Swapping side chains on a minibinder against a Spo0A homolog

The target, a stage 0 sporulation protein A homolog from Bacillota: MFLINILLVDDHALFSKSLEIALSDYSEIQAFDSINDISQIDNFIESQKPDIILMDINLKNIASEDGLELTKQILNCHPEQKIVILSGYDLPVYRSEAKKIGAKGFINKNIEPEKLISLLSKILHNAIIFDKEVLFLEELTDSEKQILQFIADGMKRKEIASTLYISERTLSNHLQHIFEKLGVTSSVEAVTKAIQMGYIPPIC

The starting 70-residue binder: SRRRRKLKRLVELLEKYPSENYEEVFEEIVELARELFGEDFSEEEVKESFEDPEFFIAVKNFLRAKLKRE

In silico complex, binder last:
């Protein structure tokens, strides 16, 4: 039985609490801590010596590359620290960059907890995990199907965002995630794929 | 249990987001989060967390996983 001490670096308290709760029943986890103040990281590493740092690539006040930059900085000072990048998106450029800077893995944020623990145990034993197959595709939610139905009906993004009481930026972020779930890169492709998979009715 | 019912309700509301009744659904989400996690979450902090789908989806998935184990 291997016990794992985890430090999560993330600035979304609800995500941090959700992950903590999901892992709380697993005896493999000896300690789970989270930090949202990056100035505390060096002291935490020196005092608590986490086995693995989970680094959120997308930090609230910083662009997605800031988690990668922070990882590079940490590894310059703590070259033996194992760091795993968490991302909501499988972007090959970021996966490649994470590997170059010495991260030990690139894992989807919405991974099942049991599989997350399995992968972290492997990394604790010096595995390096950048395999695309550790990312699971989710089914579209009812809300995501509704967004695609609006697009299929010919609504423009501004109208869709207004109808849903969200910003156009928020809508664009949801669309990007829908595209990743469907393995496509455009709204036209997304509608076509959703019809093929039965998420929305055919357009005749 | 009462905690499980609140967790189940929170996950159900997350499945409806975004929705046309966003304000009412959102207020209930915030209240449930405060009750479940014991934190004094502001409405703005919760809203910001749910405007980014990578955090929204991850939160939903981890809470569903906790429900399955309870």
């Amino acid at each position: 039985m291997f016990l794992i001490n985890i430090l999560l670096v993330d600035d979304h308290a609800l995500f941090s609490k959700s992950l903590e709760i999901a892992l709380s029943d697993y005896s493999e986890i000896q300690a789970f801590d989270s930090i949202n103040d990056i100035s505390q990281i060096d002291n935490f590493i020196e005092s608590q010596k986490p086995d693995i740092i989970l680094m959120d690539i997308n930090l609230k006040n910083i662009a997605s590359e800031d988690g990668l930059e922070l990882t590079k900085q940490i590894l310059n000072c703590h070259p033996e620290q194992k760091i795993v990048i968490l991302s909501g998106y499988d972007l090959p450029v970021y996966r490649s960059e994470a590997k170059k800077i010495g991260a030990k893995g690139f894992i989807n944020k919405n991974i099942e907890p049991e599989k997350l623990i399995s992968l972290l145990s492997k990394i604790l034993h010096n595995a390096i995990i950048f395999d695309k197959e550790v990312l699971f595709l989710e089914e579209l939610t009812d809300s995501e199907k509704q967004i695609l139905q609006f697009i299929a009906d010919g609504m423009k993004r501004k109208e869709i965002a207004s109808t849903l009481y969200i910003s156009e930026r928020t809508l664009s972020n949801h669309l990007q995630h829908i595209f990743e779930k469907l393995g496509v890169t455009s709204s036209v492709e997304a509608v076509t794929k959703a019809i093929q998979m039965g998420y929305i009715p055919p357009i005749c | 249990s009462r905690r499980r019912r609140k967790l189940k309700r929170l996950v159900e509301l997350l499945e409806k987001y975004p929705s046309e009744n966003y304000e009412e659904v959102f207020e209930e989400i915030v209240e449930l989060a405060r009750e479940l996690f014991g934190e004094d979450f502001s409405e703005e902090e919760v809203k910001e967390s749910f405007e980014d789908p990578e955090f929204f989806i991850a939160v939903k998935n981890f809470l569903r996983a906790k429900l399955k184990r309870e």

The site centers on a largely hydrophobic helical face of the target, including Leu14, Phe15, Ser18, Leu19, Ile21 and Ala22, with Lys17 and Asp25 adding charge. Target loops carrying Gly88, Tyr89, Lys109 and Asn110 lie alongside. The binder's fourth helix makes most of the contacts, joined by its second helix and the following loop.

Every structure and outcome here comes from computation, not from an assay. Each design is compared with the parent sequence, meaning the best so far, and its swaps are kept only if it improves on that parent.

1. Tyr22→Arg changes a second-helix residue that grazes target Tyr165. Predicted binding is improved, and Arg22 is carried forward. The binder repositions, leaving the arginine only brushing target Thr185, so the contacts do not explain the gain.

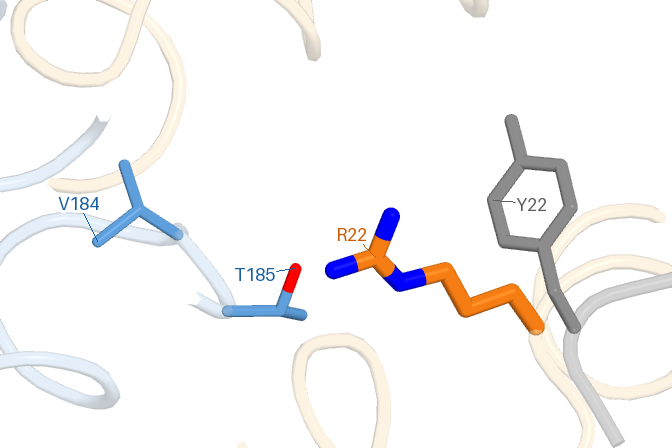
Tyr22→Arg near target Val184 and Thr185, with the old side chain gray, the new one orange and target residues blue. Here and below, any dashes link polar atoms that lie close in one sampled model; the discussion ignores those that don't recur across predictions.

2. Ala33→Leu enlarges a second-helix residue just within reach of target Leu14. The swap is predicted to be deleterious. Leucine does pack against Leu14, but the binder shifts and its Val59 leaves target Phe15. The added bulk may disturb the neighboring fit.

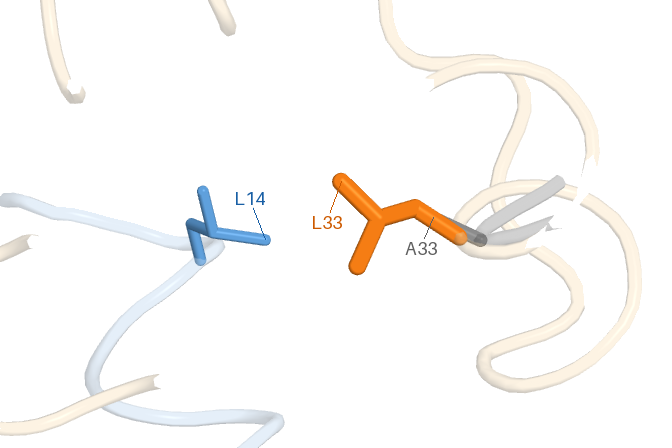
Ala33→Leu beside target Leu14.

3. This design combines Ala33→Ser, Phe41→Asn, Glu51→His and Arg64→Glu. Ala33 skims target Leu14, loop residue Phe41 rests on target Ala13 and Leu14, Glu51 makes a backbone hydrogen bond to target Lys193, and Arg64 has no lasting contact. It comes out behind in the prediction. The hydrogen bond disappears and Asn41 hardly reaches the target, plausibly leaving a hydrophobic patch poorly covered.

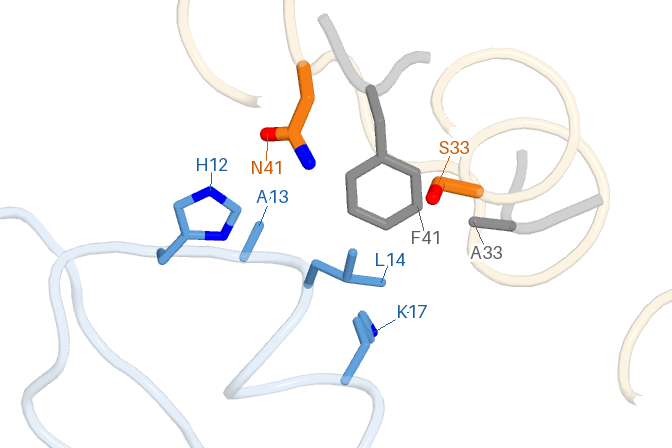
Phe41→Asn and Ala33→Ser with target His12, Ala13, Leu14 and Lys17.

4. Phe37→Tyr adds a hydroxyl to a second-helix ring lying across target Leu14, Lys17 and Ile21. Predicted binding is reduced. Tyrosine gains a hydrogen bond to target Ser18, but the binder moves, breaking its Glu39 salt bridge to Lys17 and some packing. Accommodating the hydroxyl may cost more than the bond returns.

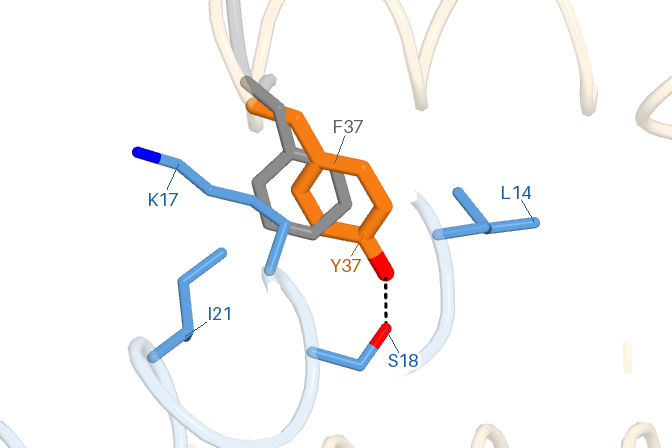
Phe37→Tyr among target Leu14, Lys17, Ser18 and Ile21.

5. Ala58→Phe alters a fourth-helix residue nestled against target Phe15 and Lys109. The result is computed to be strongly unfavorable. No reliable binding arrangement emerges, probably because a ring cannot fit where a methyl group sat.

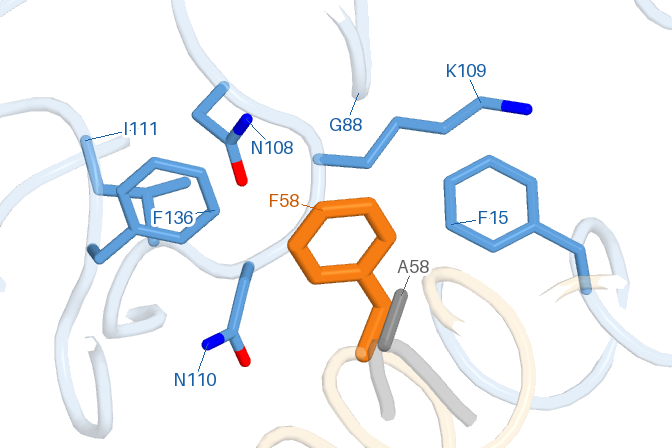
Ala58→Phe, overlaid on the parent's pose, near target Phe15, Lys109 and Asn110.

6. Val59→Ile lengthens a fourth-helix side chain touching target Leu14 and Phe15. This design is expected to be a stronger binder and becomes the parent sequence. Isoleucine keeps both partners, and its extra carbon likely fills the hydrophobic space more snugly.

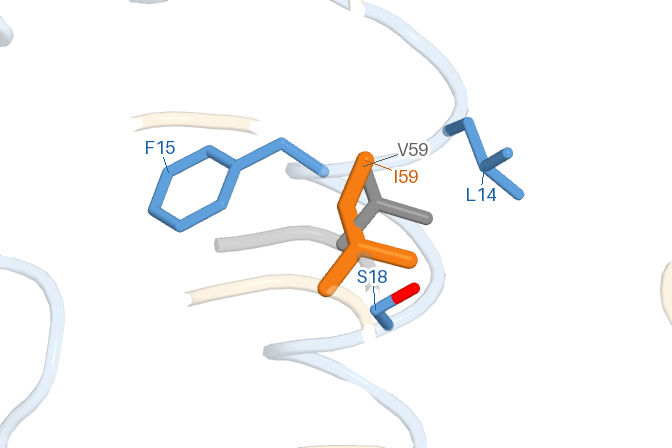
Val59→Ile against target Leu14, Phe15 and Ser18.

7. Glu39→Met, Phe41→Tyr, Val46→Ser and Glu54→Asp come together. Glu39 and Glu54 pair with target Lys17 and Lys109 respectively, Glu54 also meets target Gly88 and Tyr89, and Phe41 and Val46 both contact target Leu14. Predicted binding is sharply reduced. Met39 packs against the target, but both salt bridges vanish, Tyr41 loosens and Ser46 loses contact. Any of these losses could contribute.

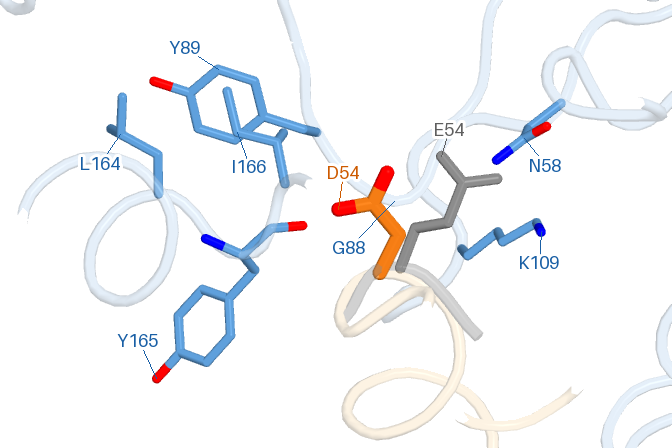
Glu54→Asp near target Gly88, Tyr89 and Lys109.

8. The swaps are Pro18→Arg, Phe37→Leu, Glu39→Lys and Ile57→Thr. Pro18 has no steady partner, Phe37 covers target Leu14, Lys17 and Ile21, Glu39 pairs with Lys17, and Ile57 touches target Asn110. The combination is computed to be unfavorable. Leu37 no longer reaches Leu14, and Lys39 replaces the salt bridge with a like charge, two possible causes.

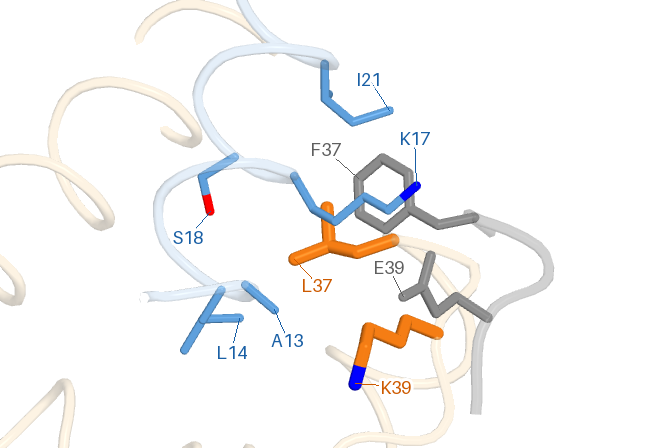
Phe37→Leu and Glu39→Lys with target Ala13, Leu14, Lys17 and Ile21.

9. Arg22→Phe replaces a residue with no consistent target contact in the current parent. It falls far behind in the prediction. Phenylalanine finds no partner either, so the interface offers no explanation, although arginine has now outperformed two aromatic residues here.

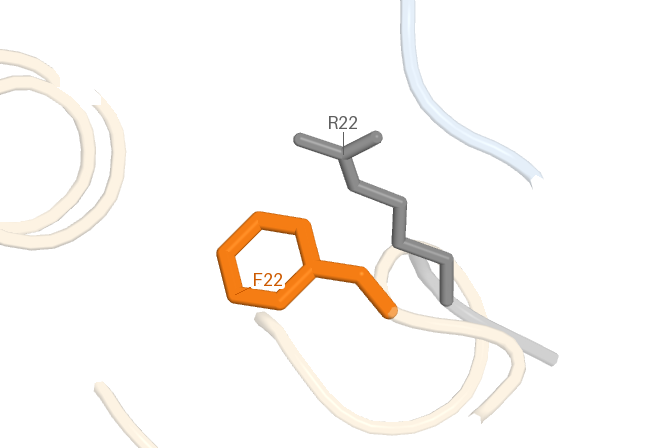
Arg22→Phe, with no target residue close enough to draw.

10. This design makes Arg3→Met, Glu54→Gly, Asn61→Ser and Phe62→His. Arg3 and Asn61 graze target Ile21 and Asn110 respectively, Glu54 engages target Gly88, Tyr89 and Lys109, and Phe62 sits among target Phe15, Ser18, Leu19, Ala22 and Pro113. A much weaker binder is expected. His62 forms hydrogen bonds but loses Pro113, while Gly54 retains little contact. A polar ring may suit this greasy pocket poorly, and glycine may loosen the helix.

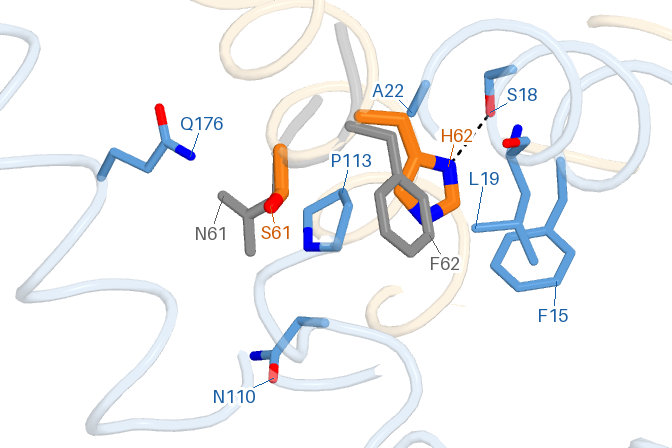
Phe62→His and Asn61→Ser near target Phe15, Ser18, Leu19, Asn110 and Pro113.

11. Glu54→Ala, Phe55→Leu, Ile57→Gln and Lys68→Glu all lie in the fourth helix. Glu54 pairs with target Lys109 but sits near the negatively charged target Asp56. Phe55 contacts target His12, Phe15 and their neighbors, Ile57 touches target Asn110, and Lys68 has no steady partner. The design comes out ahead in the prediction, and all four swaps enter the parent sequence. As the binder shifts, Ala54 makes backbone hydrogen bonds to target Tyr89 and Asn110, Leu55 keeps His12 and Phe15, and Gln57 keeps Asn110. Relief of charge repulsion and crowding may help, but no swap can be credited alone.

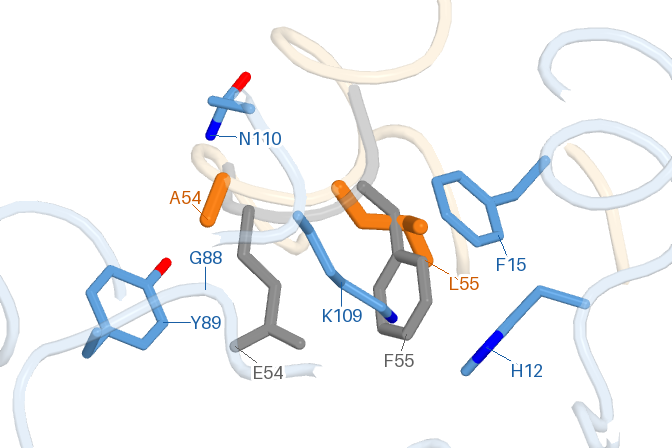
Glu54→Ala and Phe55→Leu with target His12, Phe15, Tyr89, Lys109 and Asn110.

12. Asp52→Val, Pro53→Ala, Phe62→Tyr and Arg69→Leu are tried together. Asp52 hydrogen-bonds to target Tyr89, Pro53 rests on target His174 and His177, Phe62 fills its pocket, and Arg69 pairs with target Glu114. The set is predicted to be highly deleterious. Tyr62 adds hydrogen bonds to the target backbone, but these apparently cannot offset losing the other three interactions.

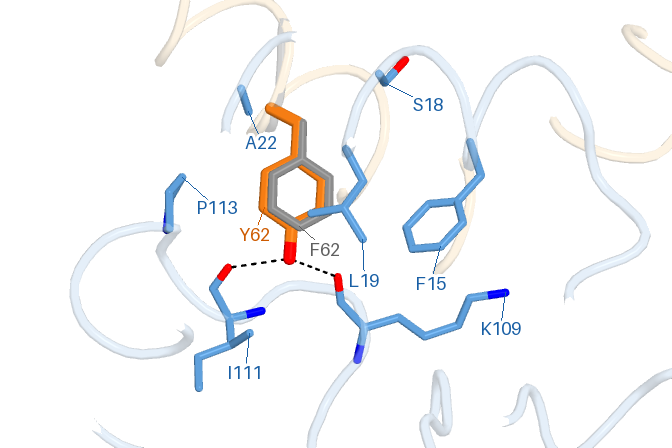
Phe62→Tyr among target Phe15, Leu19, Lys109, Ile111 and Pro113.

13. Here the swaps are Glu51→Tyr, Asp52→Ser, Leu55→Met and Lys66→Asn. Glu51 now has no lasting contact, Asp52 bonds to target Tyr89, Leu55 meets target His12 and Phe15, and Lys66 bonds to target Ser24 and Asp25. Predicted binding drops steeply. Met55 keeps its packing, but Ser52 loses the hydrogen bond and Asn66 contacts only target Ile21. The missing polar links are a likely cost.

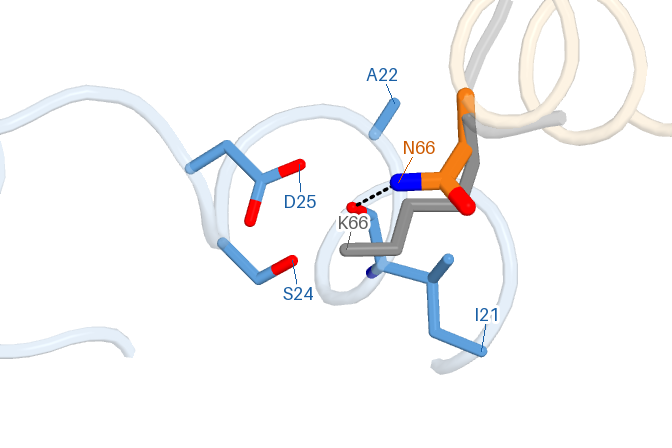
Lys66→Asn beside target Ile21, Ala22, Ser24 and Asp25.

14. Phe41→Met and Phe62→Ile replace rings over target Leu14 and in the pocket by target Leu19. They come with Glu51→Ala, at a position without contacts, and Asp52→Glu, at the link to target Tyr89. The outcome is computed to be very unfavorable. Met41 keeps its partners, but Glu52 loses the hydrogen bond and Ile62 misses target Ala22 and Pro113, perhaps underfilling the pocket.

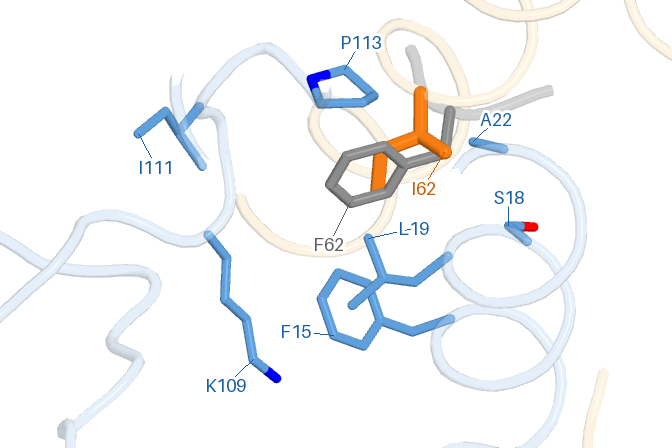
Phe62→Ile among target Phe15, Ser18, Leu19, Ala22 and Pro113.

15. Glu51→Met changes only that third-helix residue without a steady partner. Predicted binding is essentially unchanged, so the parent stays. Methionine also makes no lasting contact. The binder's Arg22 loses a hydrogen bond to target Tyr165 and its Pro53 leaves target His174, suggesting that neither contact is essential.

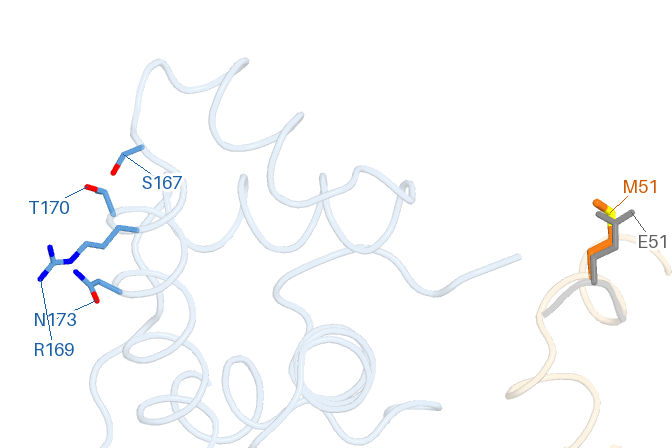
Glu51→Met near target Ser167, Arg169, Thr170 and Asn173.

16. This design joins Glu45→Gln, Gln57→Asn, Phe62→Trp and Lys66→Tyr. Glu45 bonds to the backbone of target Ala13, Gln57 touches target Asn110, Phe62 occupies its pocket, and Lys66 pairs with target Asp25. It is expected to bind more weakly. Trp62 reaches further, to target Leu23 and Leu116, but leaves target Phe15, while the hydrogen bond and salt bridge disappear. The wider packing seemingly fails to compensate.

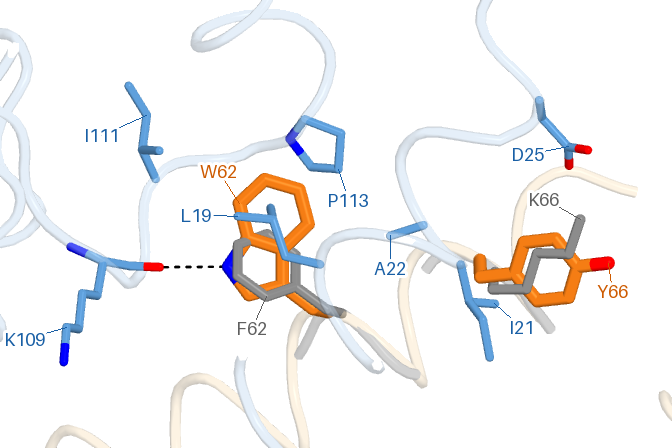
Phe62→Trp and Lys66→Tyr with target Leu19, Ile21, Asp25 and Pro113.

17. Phe41→Leu trims the loop residue covering target Ala13, Leu14 and Lys17. The swap is predicted to be deleterious. Leucine only skims Ala13 and Leu14, the binder shifts, and its Glu39 salt bridge breaks. Hydrophobicity alone seems insufficient here, and the phenyl ring's shape probably matters.

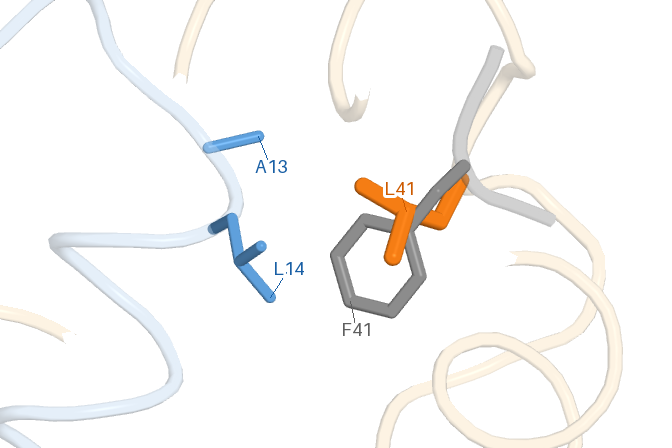
Phe41→Leu beside target Ala13 and Leu14.

18. Glu48→Val, Leu55→Asp, Leu63→Met and Arg69→Tyr are combined. Glu48 hydrogen-bonds to target Asn61, Leu55 lies on target His12 and Phe15, Leu63 touches target Ser18, and Arg69 pairs with target Glu114. The design lands well behind in the prediction. Asp55 gains bonds to His12 and target Lys109, but the links to Asn61 and Glu114 are gone. Placing a charge against Phe15 may also be costly, since it must shed water.

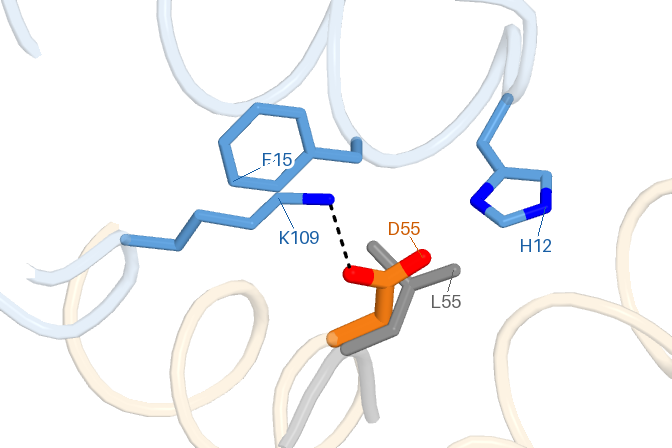
Leu55→Asp with target His12, Phe15 and Lys109.

The best sequence overall is design 11, carrying Tyr22→Arg, Glu54→Ala, Phe55→Leu, Ile57→Gln, Val59→Ile and Lys68→Glu. Its interface is modelled with confidence, and its predicted binding is far better than that of the start.

The final sequence: SRRRRKLKRLVELLEKYPSENREEVFEEIVELARELFGEDFSEEEVKESFEDPALFQAIKNFLRAKLERE

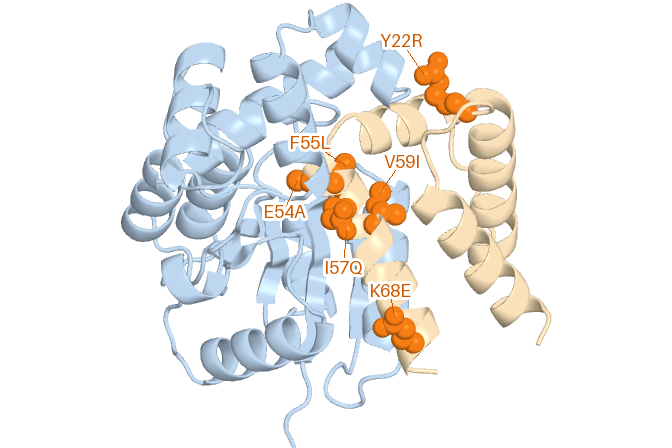
The final complex, with the target pale blue, the binder pale orange and side chains that differ from the start as orange spheres.

The predictions favor closely fitted hydrophobic side chains over the target's Leu14 and Phe15: phenylalanine at binder positions 37 and 41, isoleucine at 59, and small alanines at 33 and 58. Binder Phe62 appears to anchor the pocket between target Phe15 and Pro113, although it was only ever replaced alongside other swaps. Beside the target's loops, the favored combination includes binder Ala54, Leu55 and Gln57.

Around this core, the favored design keeps binder Glu39, Lys66 and Arg69 opposite target Lys17, Asp25 and Glu114, and binder Asp52 bonded to target Tyr89. Evidence for these links comes mostly from combined swaps. Arginine is preferred to an aromatic residue at binder position 22 for unclear reasons, while position 51 tolerates methionine. The predictions argue against adding bulk in tight spaces, trimming the contacting phenyl rings, or giving up packing and salt bridges for a new hydrogen bond.